Side-chain swaps in a minibinder against 5-formyltetrahydrofolate cyclo-ligase

This site on the Oceanobacillus 5-formyltetrahydrofolate cyclo-ligase mixes exposed leucines with charged side chains and polar backbone, much of it in loops. A binder has to cover the nonpolar patches without stranding the polar groups between them. All structures and binding effects described here are model predictions, and experiments might show otherwise.

Target sequence: MNKQILRKNMIQQLNELSQDRRKSIQSKQQHLLFHSHLWKNSLTIGITVSKGFEWDTKQIIQQGWKENKVIAVPKCNPIDKTMTYRQITSFEQLEVVYAGIEEPIMEHTSPLENELLGLCIVPGIVFDKNGYRIGFGGGYYDRILPSIQAPTLSICSEVQIISSIPKESHDLSVDYLLTETRIYGS

Starting binder, 65 residues: MSEEVKKFYAWLRDLMNSGLSPEEKKEILKEKIKELDEKKKKGEKVEIQLKLAKLFYEVFLEASQ

This is the structural model for those sequences.
């Protein structure tokens, strides 16, 4: 099974969802997240800024700010394929870098060390119930996950969960999956 | 995360979720930072706790630009 084919097919399926269906799924995801112990017990959240077909993370970021949580978003270094979390306190601290991806402006933000995170929300496109995922292909999260001591969580829809991700021995799982219906994981 | 860091994180969470005013939380954090700075000078391993305390102290700083 080819990861690129699975990725492409899932993105197509997500793009075909109606706006009403997407809003319903996102509302249920957010309700489950904000009422979970994972969210309530954390003060420092690592999270991506979503784009396009991805489930909206800006509402989650806004809720974190309302709750006086510290929100950190990734800045990627494409030269060495590393990722640094940087605290944002406003969406005005973001800039578009390429392909519509928003990243924190270095001069207006401060780095947040991985060991200070209390919850890490990890993006992905296809998942299995063991927490393995197919991401965007850059390997950034597989490189940073070993340094994350906080619980890791991916937000997805039930349609994004398949029976088994094509397995490679170095692939890393997330601790939890949160869908519109439940939280999977231990 | 060490047991000491877990305990500190829980203390900080309880403070942030308390019904105390922003000014009261800020003063408690300021005193905690002072305490942690003294522990660091004595060689105690409190780097993570100190960074967290300073991070949340700044959450309550008023914008004065």
């Amino acid at each position: 099974m080819n990861k690129q084919i699975l990725r492409k097919n899932m993105i197509q399926q997500l793009n075909e969802l109606s706006q009403d269906r997407r809003k319903s799924i996102q509302s249920k995801q957010q309700h489950l997240l904000f009422h979970s112990h994972l969210w309530k017990n954390s003060l420092t959240i690592g999270i991506t800024v979503s784009k396009g077909f991805e489930w909206d993370t800006k509402q989650i970021i806004q809720q974190g700010w309302k709750e006086n949580k510290v929100i950190a978003v990734p800045k990627c270094n494409p030269i060495d394929k590393t990722m640094t979390y940087r605290q944002i306190t406003s969406f005005e601290q973001l800039e578009v870098v390429y392909a519509g991806i928003e990243e924190p402006i270095m001069e207006h933000t401060s780095p947040l060390e991985n060991e200070l995170l209390g919850l890490c929300i990890v993006p992905g496109i296809v998942f299995d119930k063991n927490g393995y995922r197919i991401g965007f292909g850059g390997g950034y999260y597989d490189r940073i996950l070993p340094s994350i001591q906080a619980p890791t969580l991916s937000i997805c829809s039930e349609v994004q969960i398949i029976s088994s991700i094509p397995k490679e021995s170095h692939d890393l799982s997330v601790d939890y999956l949160l869908t519109e219906t439940r939280i999977y994981g231990s | 995360m060490s047991e000491e860091v877990k305990k500190f994180y829980a203390w900080l969470r309880d403070l942030m979720n308390s019904g105390l005013s922003p000014e009261e939380k800020k003063e408690i954090l300021k005193e905690k930072i002072k305490e942690l700075d003294e522990k660091k000078k004595k060689g105690e391993k409190v780097e993570i706790q100190l960074k967290l305390a300073k991070l949340f102290y700044e959450v309550f700083l008023e914008a004065s630009q």

In the binder's first helix, Y9, L12, R13 and M16 gather around target L43, and Y9 hydrogen-bonds to target L43 and T44. In its third helix, I48, K51 and L52 meet target L116, while L55 and F56 rest on target V70. Each variant is built on the best design so far, called the reference, and compared with it. All swaps are in the binder.

With L52→Q, predicted binding drops sharply. Leucine packs against target L116, whereas glutamine only grazes it. Binder Y9 also loses a hydrogen bond to target T44 and its contact with target G118. A polar amide is probably a poor partner for this nonpolar spot.

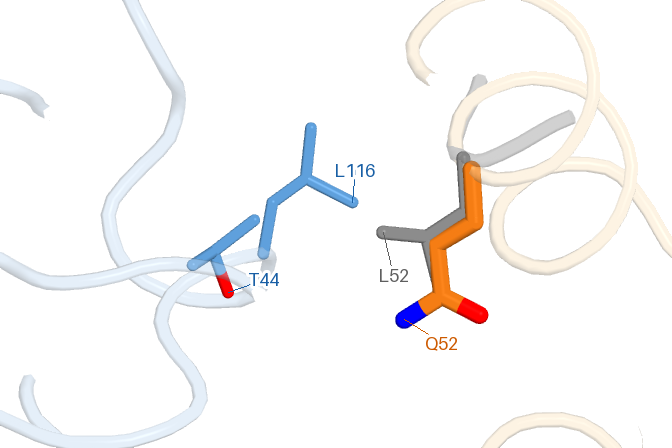
L52→Q near target T44 and L116, with the old side chain in gray, the new one in orange and target residues in blue. Dashes in these pictures mark polar contacts in a single prediction; only those that persist from model to model count as bonds in the text.

The Y9→L, L12→P, K51→I, F56→L variant's affinity probably sinks far below that of the reference. No reliable bound arrangement emerges. The swaps remove the tyrosine hydroxyl, the lysine that pairs with target E113 and the ring lying across target L43, T44 and V70, and they put proline in a helix. Any of these could contribute.

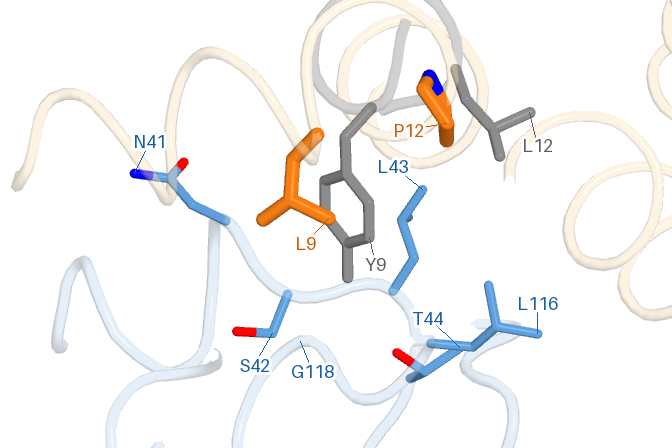
Y9→L and L12→P beside target residues N41 to T44, L116 and G118.

When L12→I, N17→Q, K51→E and F56→Y are introduced, modelled binding is greatly weakened. The binder again cannot be placed with confidence. Glutamate at 51 could repel target E113, the lysine's former partner, but the other three swaps cannot be cleared.

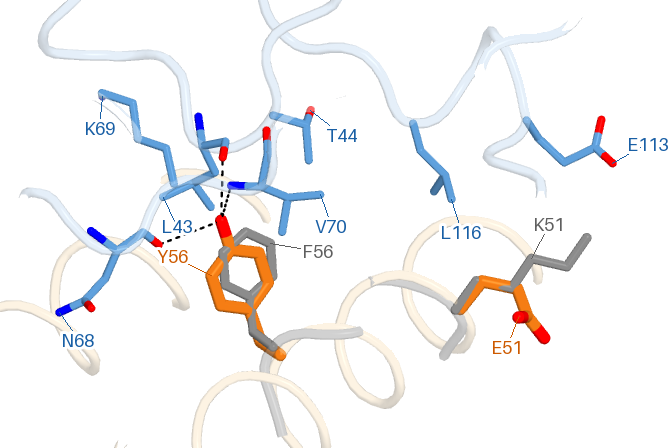
F56→Y and K51→E with target residues including L43, V70, E113 and L116.

One would expect the M1→S, Y9→W, L55→K, V59→I variant to bind more weakly than the reference. Tryptophan packs on target L43, T44 and L116 but makes none of tyrosine's hydrogen bonds, and position 1 loses its backbone bond to target Q149. Binder K55 gives up target V70 while gaining hydrogen bonds to target Q87 and S110, and I59 remains peripheral. The new polar contacts apparently do not make up for the losses.

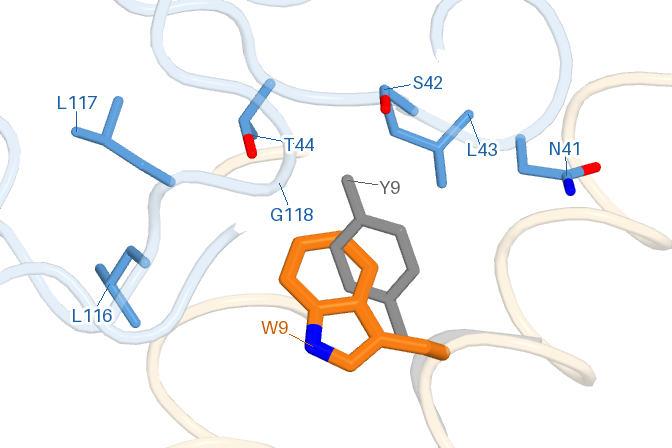
Y9→W among target residues N41 to T44 and L116 to G118.

Between the reference and the Y9→W, L55→F, F56→L, F60→L variant, the better predicted binder is the reference, by a wide margin. Tryptophan now lies on target L116, L117 and G118, away from L43 and T44. Binder L56 only brushes target L43 and V70, and L60 makes no lasting contact. Although binder F55 adds packing on target Q87, thinner coverage of target L43 and T44 may outweigh it.

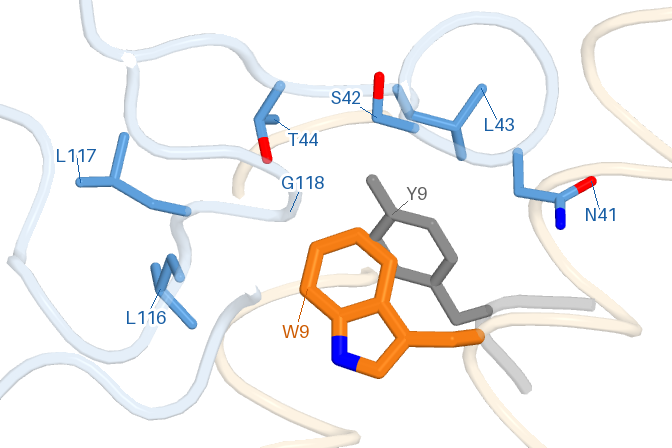
Y9→W with target L43, T44, L116, L117 and G118 among the surrounding residues.

With L52→F alone, computed binding goes down. The ring still packs on target L116, but binder Y9 loses both hydrogen bonds to target T44 and its contact with S42. Extra bulk may disturb the tyrosine's seating. Keeping 52 nonpolar seems to cost less than introducing glutamine, yet both swaps affect the bonding to target T44.

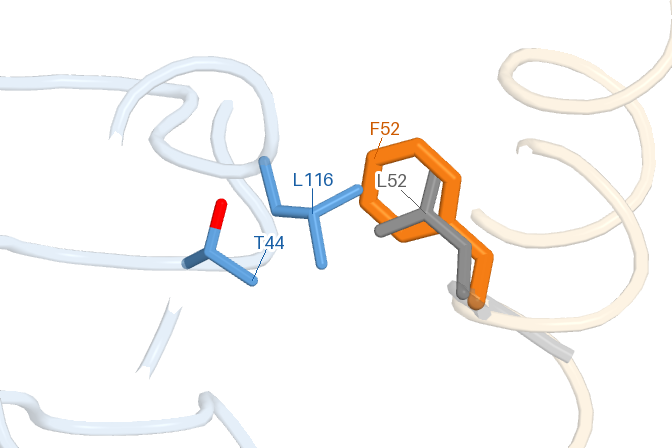
L52→F next to target T44 and L116.

The N17→F, I48→M, L52→I, F60→H variant's affinity is predicted to fall well below the reference's. Its placement is too uncertain to read contacts from. Two swaps reshape the packing on target L116, and two alter residues that scarcely reach target K40 and N68, so no single cause can be assigned.

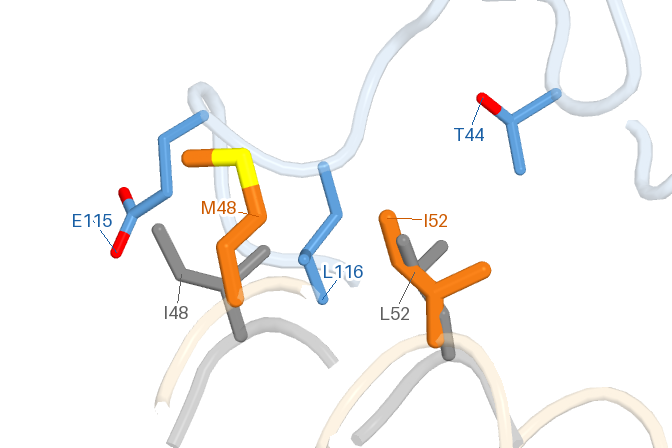
I48→M and L52→I near target T44, E115 and L116.

Introducing L12→Y weakens predicted binding severely. Tyrosine packs on target L43 as leucine does, but binder Y9 loses its bond to the L43 backbone and gains one to the backbone of target L116. Binder M1 releases target Q149, while K51 gains a salt bridge to target E115. The larger ring probably shifts how the first helix sits.

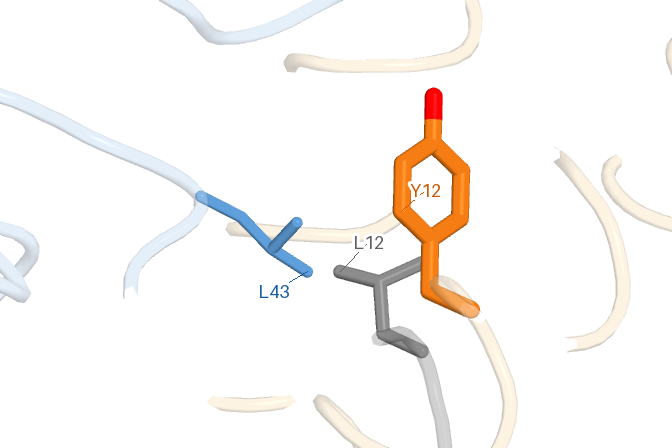
L12→Y beside target L43.

The N17→A, K51→L, L52→F, L55→F variant would be expected to bind much more weakly than the reference. The model finds no dependable docking. Leucine cannot keep the salt bridge to target E113, and L52→F is unfavorable by itself, so added hydrophobic bulk along the third helix may be a poor trade.

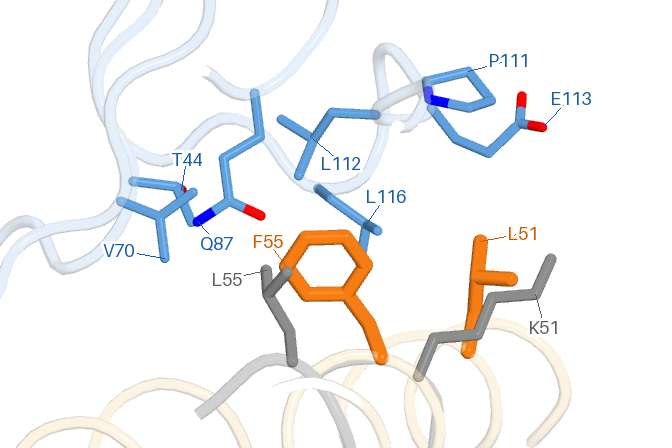
L55→F and K51→L with target residues including V70, L112, E113 and L116.

Of the reference and the Y9→K, I48→K, L52→F, F56→L variant, the reference is modelled as by far the stronger binder. The variant has no well-defined position on the target. It lacks both rings that cover target L43 and T44, which plausibly matters, though the four swaps are not separated.

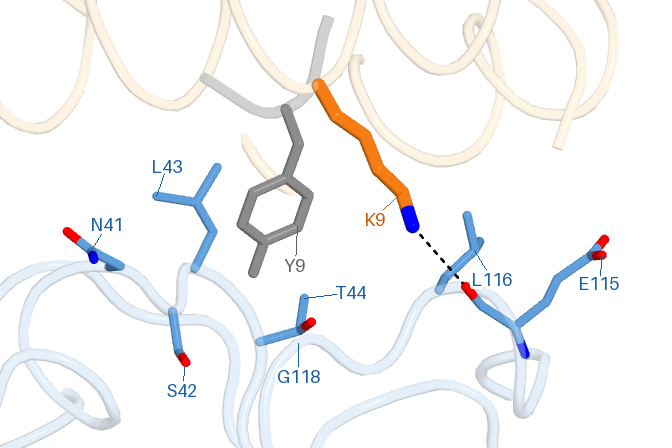
Y9→K with target residues including L43, T44, E115 and L116.

With I48→E, predicted binding goes up. Glutamate keeps the packing on target L116, presumably through its methylene groups, and drops the contact with target E115. Binder M1 now packs on target L116, and R13 and K51 hydrogen-bond to the backbones of target N41 and P111, respectively. Packing is lost between binder Y9 and target S42, binder K51 and target E113, and binder L55 and target V70. The contacts do not explain why an acid suits this acidic neighborhood, although a small resettling of the binder may be involved. This variant becomes the reference.

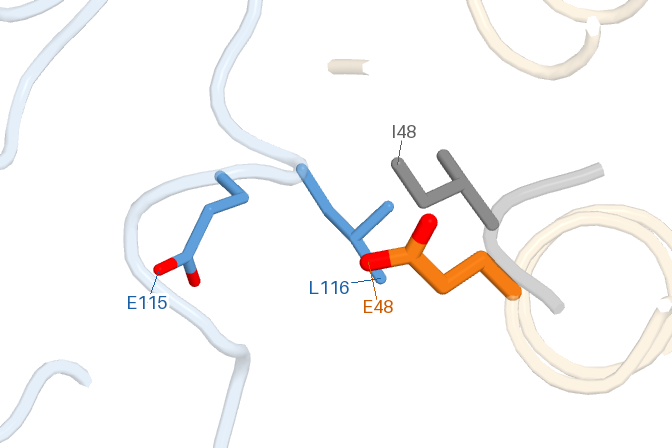
I48→E beside target E115 and L116.

The Y9→F variant's affinity probably falls far below that of the new reference. Removing a single hydroxyl leaves the model unable to settle on a complex. Tyrosine bonds to the backbone of target L43 and T44 and to the T44 side chain, so this polar network likely helps fix the binder in place. Tryptophan still docks without those bonds, perhaps through its larger surface, but only in variants predicted to bind less well.

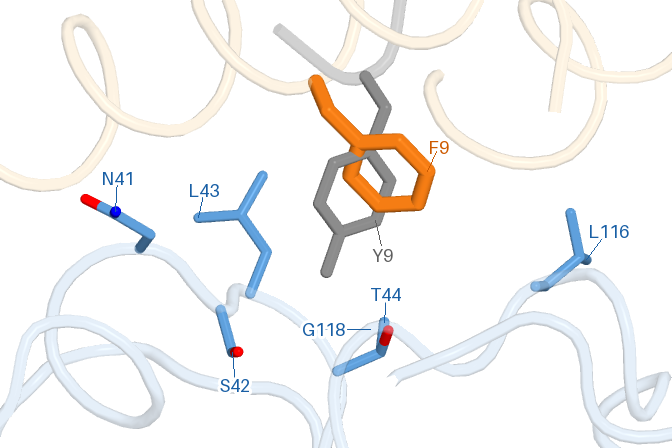
Y9→F near target residues N41 to T44, L116 and G118.

When L20→Y, K26→A, F60→M and A63→K are introduced together, computed binding improves. Binder M60 packs on target N68, which phenylalanine hardly reaches. Where alanine has no lasting contact, K63 packs on and hydrogen-bonds to target N68 and also bonds to the backbone of target W65. Positions 20 and 26 stay clear of the target. Long, flexible side chains reaching this polar edge are a plausible source of the gain, though no swap is tested alone. All four pass into the reference.

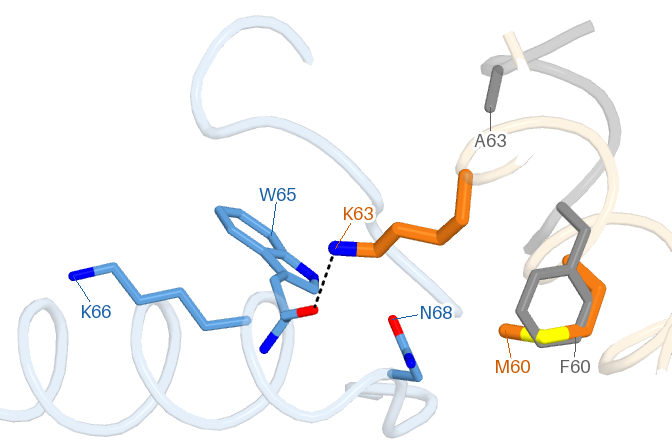
A63→K and F60→M with target W65, K66 and N68.

One would expect the L55→P, F56→K, M60→G, K63→E variant to bind far more weakly than this reference. No trustworthy complex is obtained. Proline and glycine tend to destabilize helices, lysine puts a charge against target L43 and V70, and glutamate cannot donate the hydrogen bond to the target W65 backbone. Fold and interface may both suffer.

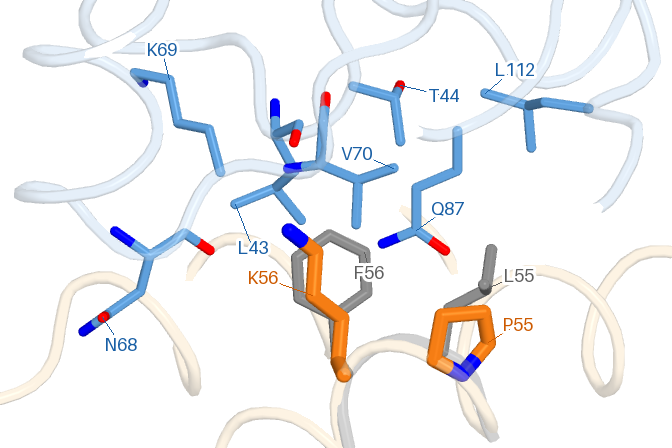
F56→K and L55→P, laid onto the earlier design's pose, with target residues including L43, T44, V70 and L112.

Between the reference and the M1→R, Y9→K, F56→L, K63→A variant, predictions strongly favor the reference as the tighter binder. The variant's binding mode is unresolved. It removes the methionine lying on target E115 and L116, both rings at target L43 and the lysine at target N68. The loss of Y9 may be enough, but its share is not isolated.

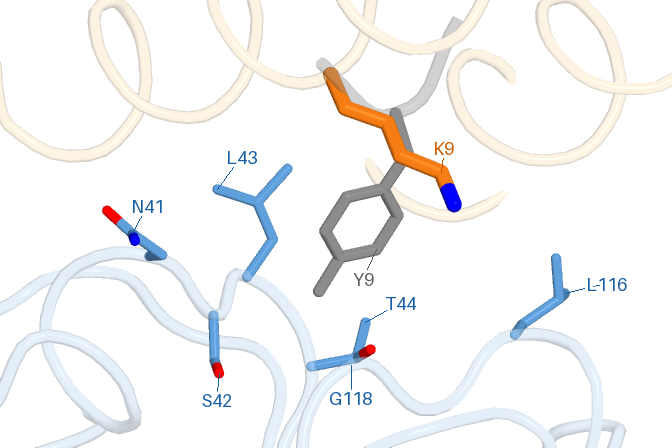
Y9→K beside target residues N41 to T44, L116 and G118.

The best design overall carries L20→Y, K26→A, I48→E, F60→M and A63→K. It is predicted to bind far better than the starting design, and its interface is modelled with confidence.

Final binder: MSEEVKKFYAWLRDLMNSGYSPEEKAEILKEKIKELDEKKKKGEKVEEQLKLAKLFYEVMLEKSQ

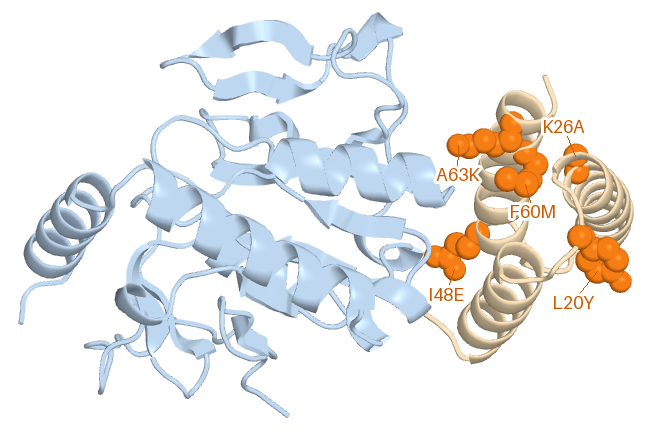
The whole final complex, with the target in pale blue, the binder in pale orange and the side chains that differ from the start as orange spheres.

For this target, the predictions favor a binder that surrounds target L43 with nonpolar side chains while hydrogen-bonding to the L43 and T44 backbone. Binder Y9 does both, supported by L12, R13, M16 and F56. At target L116 they favor leucine at binder position 52 and glutamate over isoleucine at 48. Binder K51, paired with target E113, and F56 appear worth keeping, although both are changed only in combinations. Methionine at 60 and lysine at 63 extend the interface to target N68 and W65, with the same caveat. The predictions argue against removing the Y9 hydroxyl, placing aromatic rings at 12 or 52 and making 52 polar, and, less directly, against proline or glycine in the contacting helices.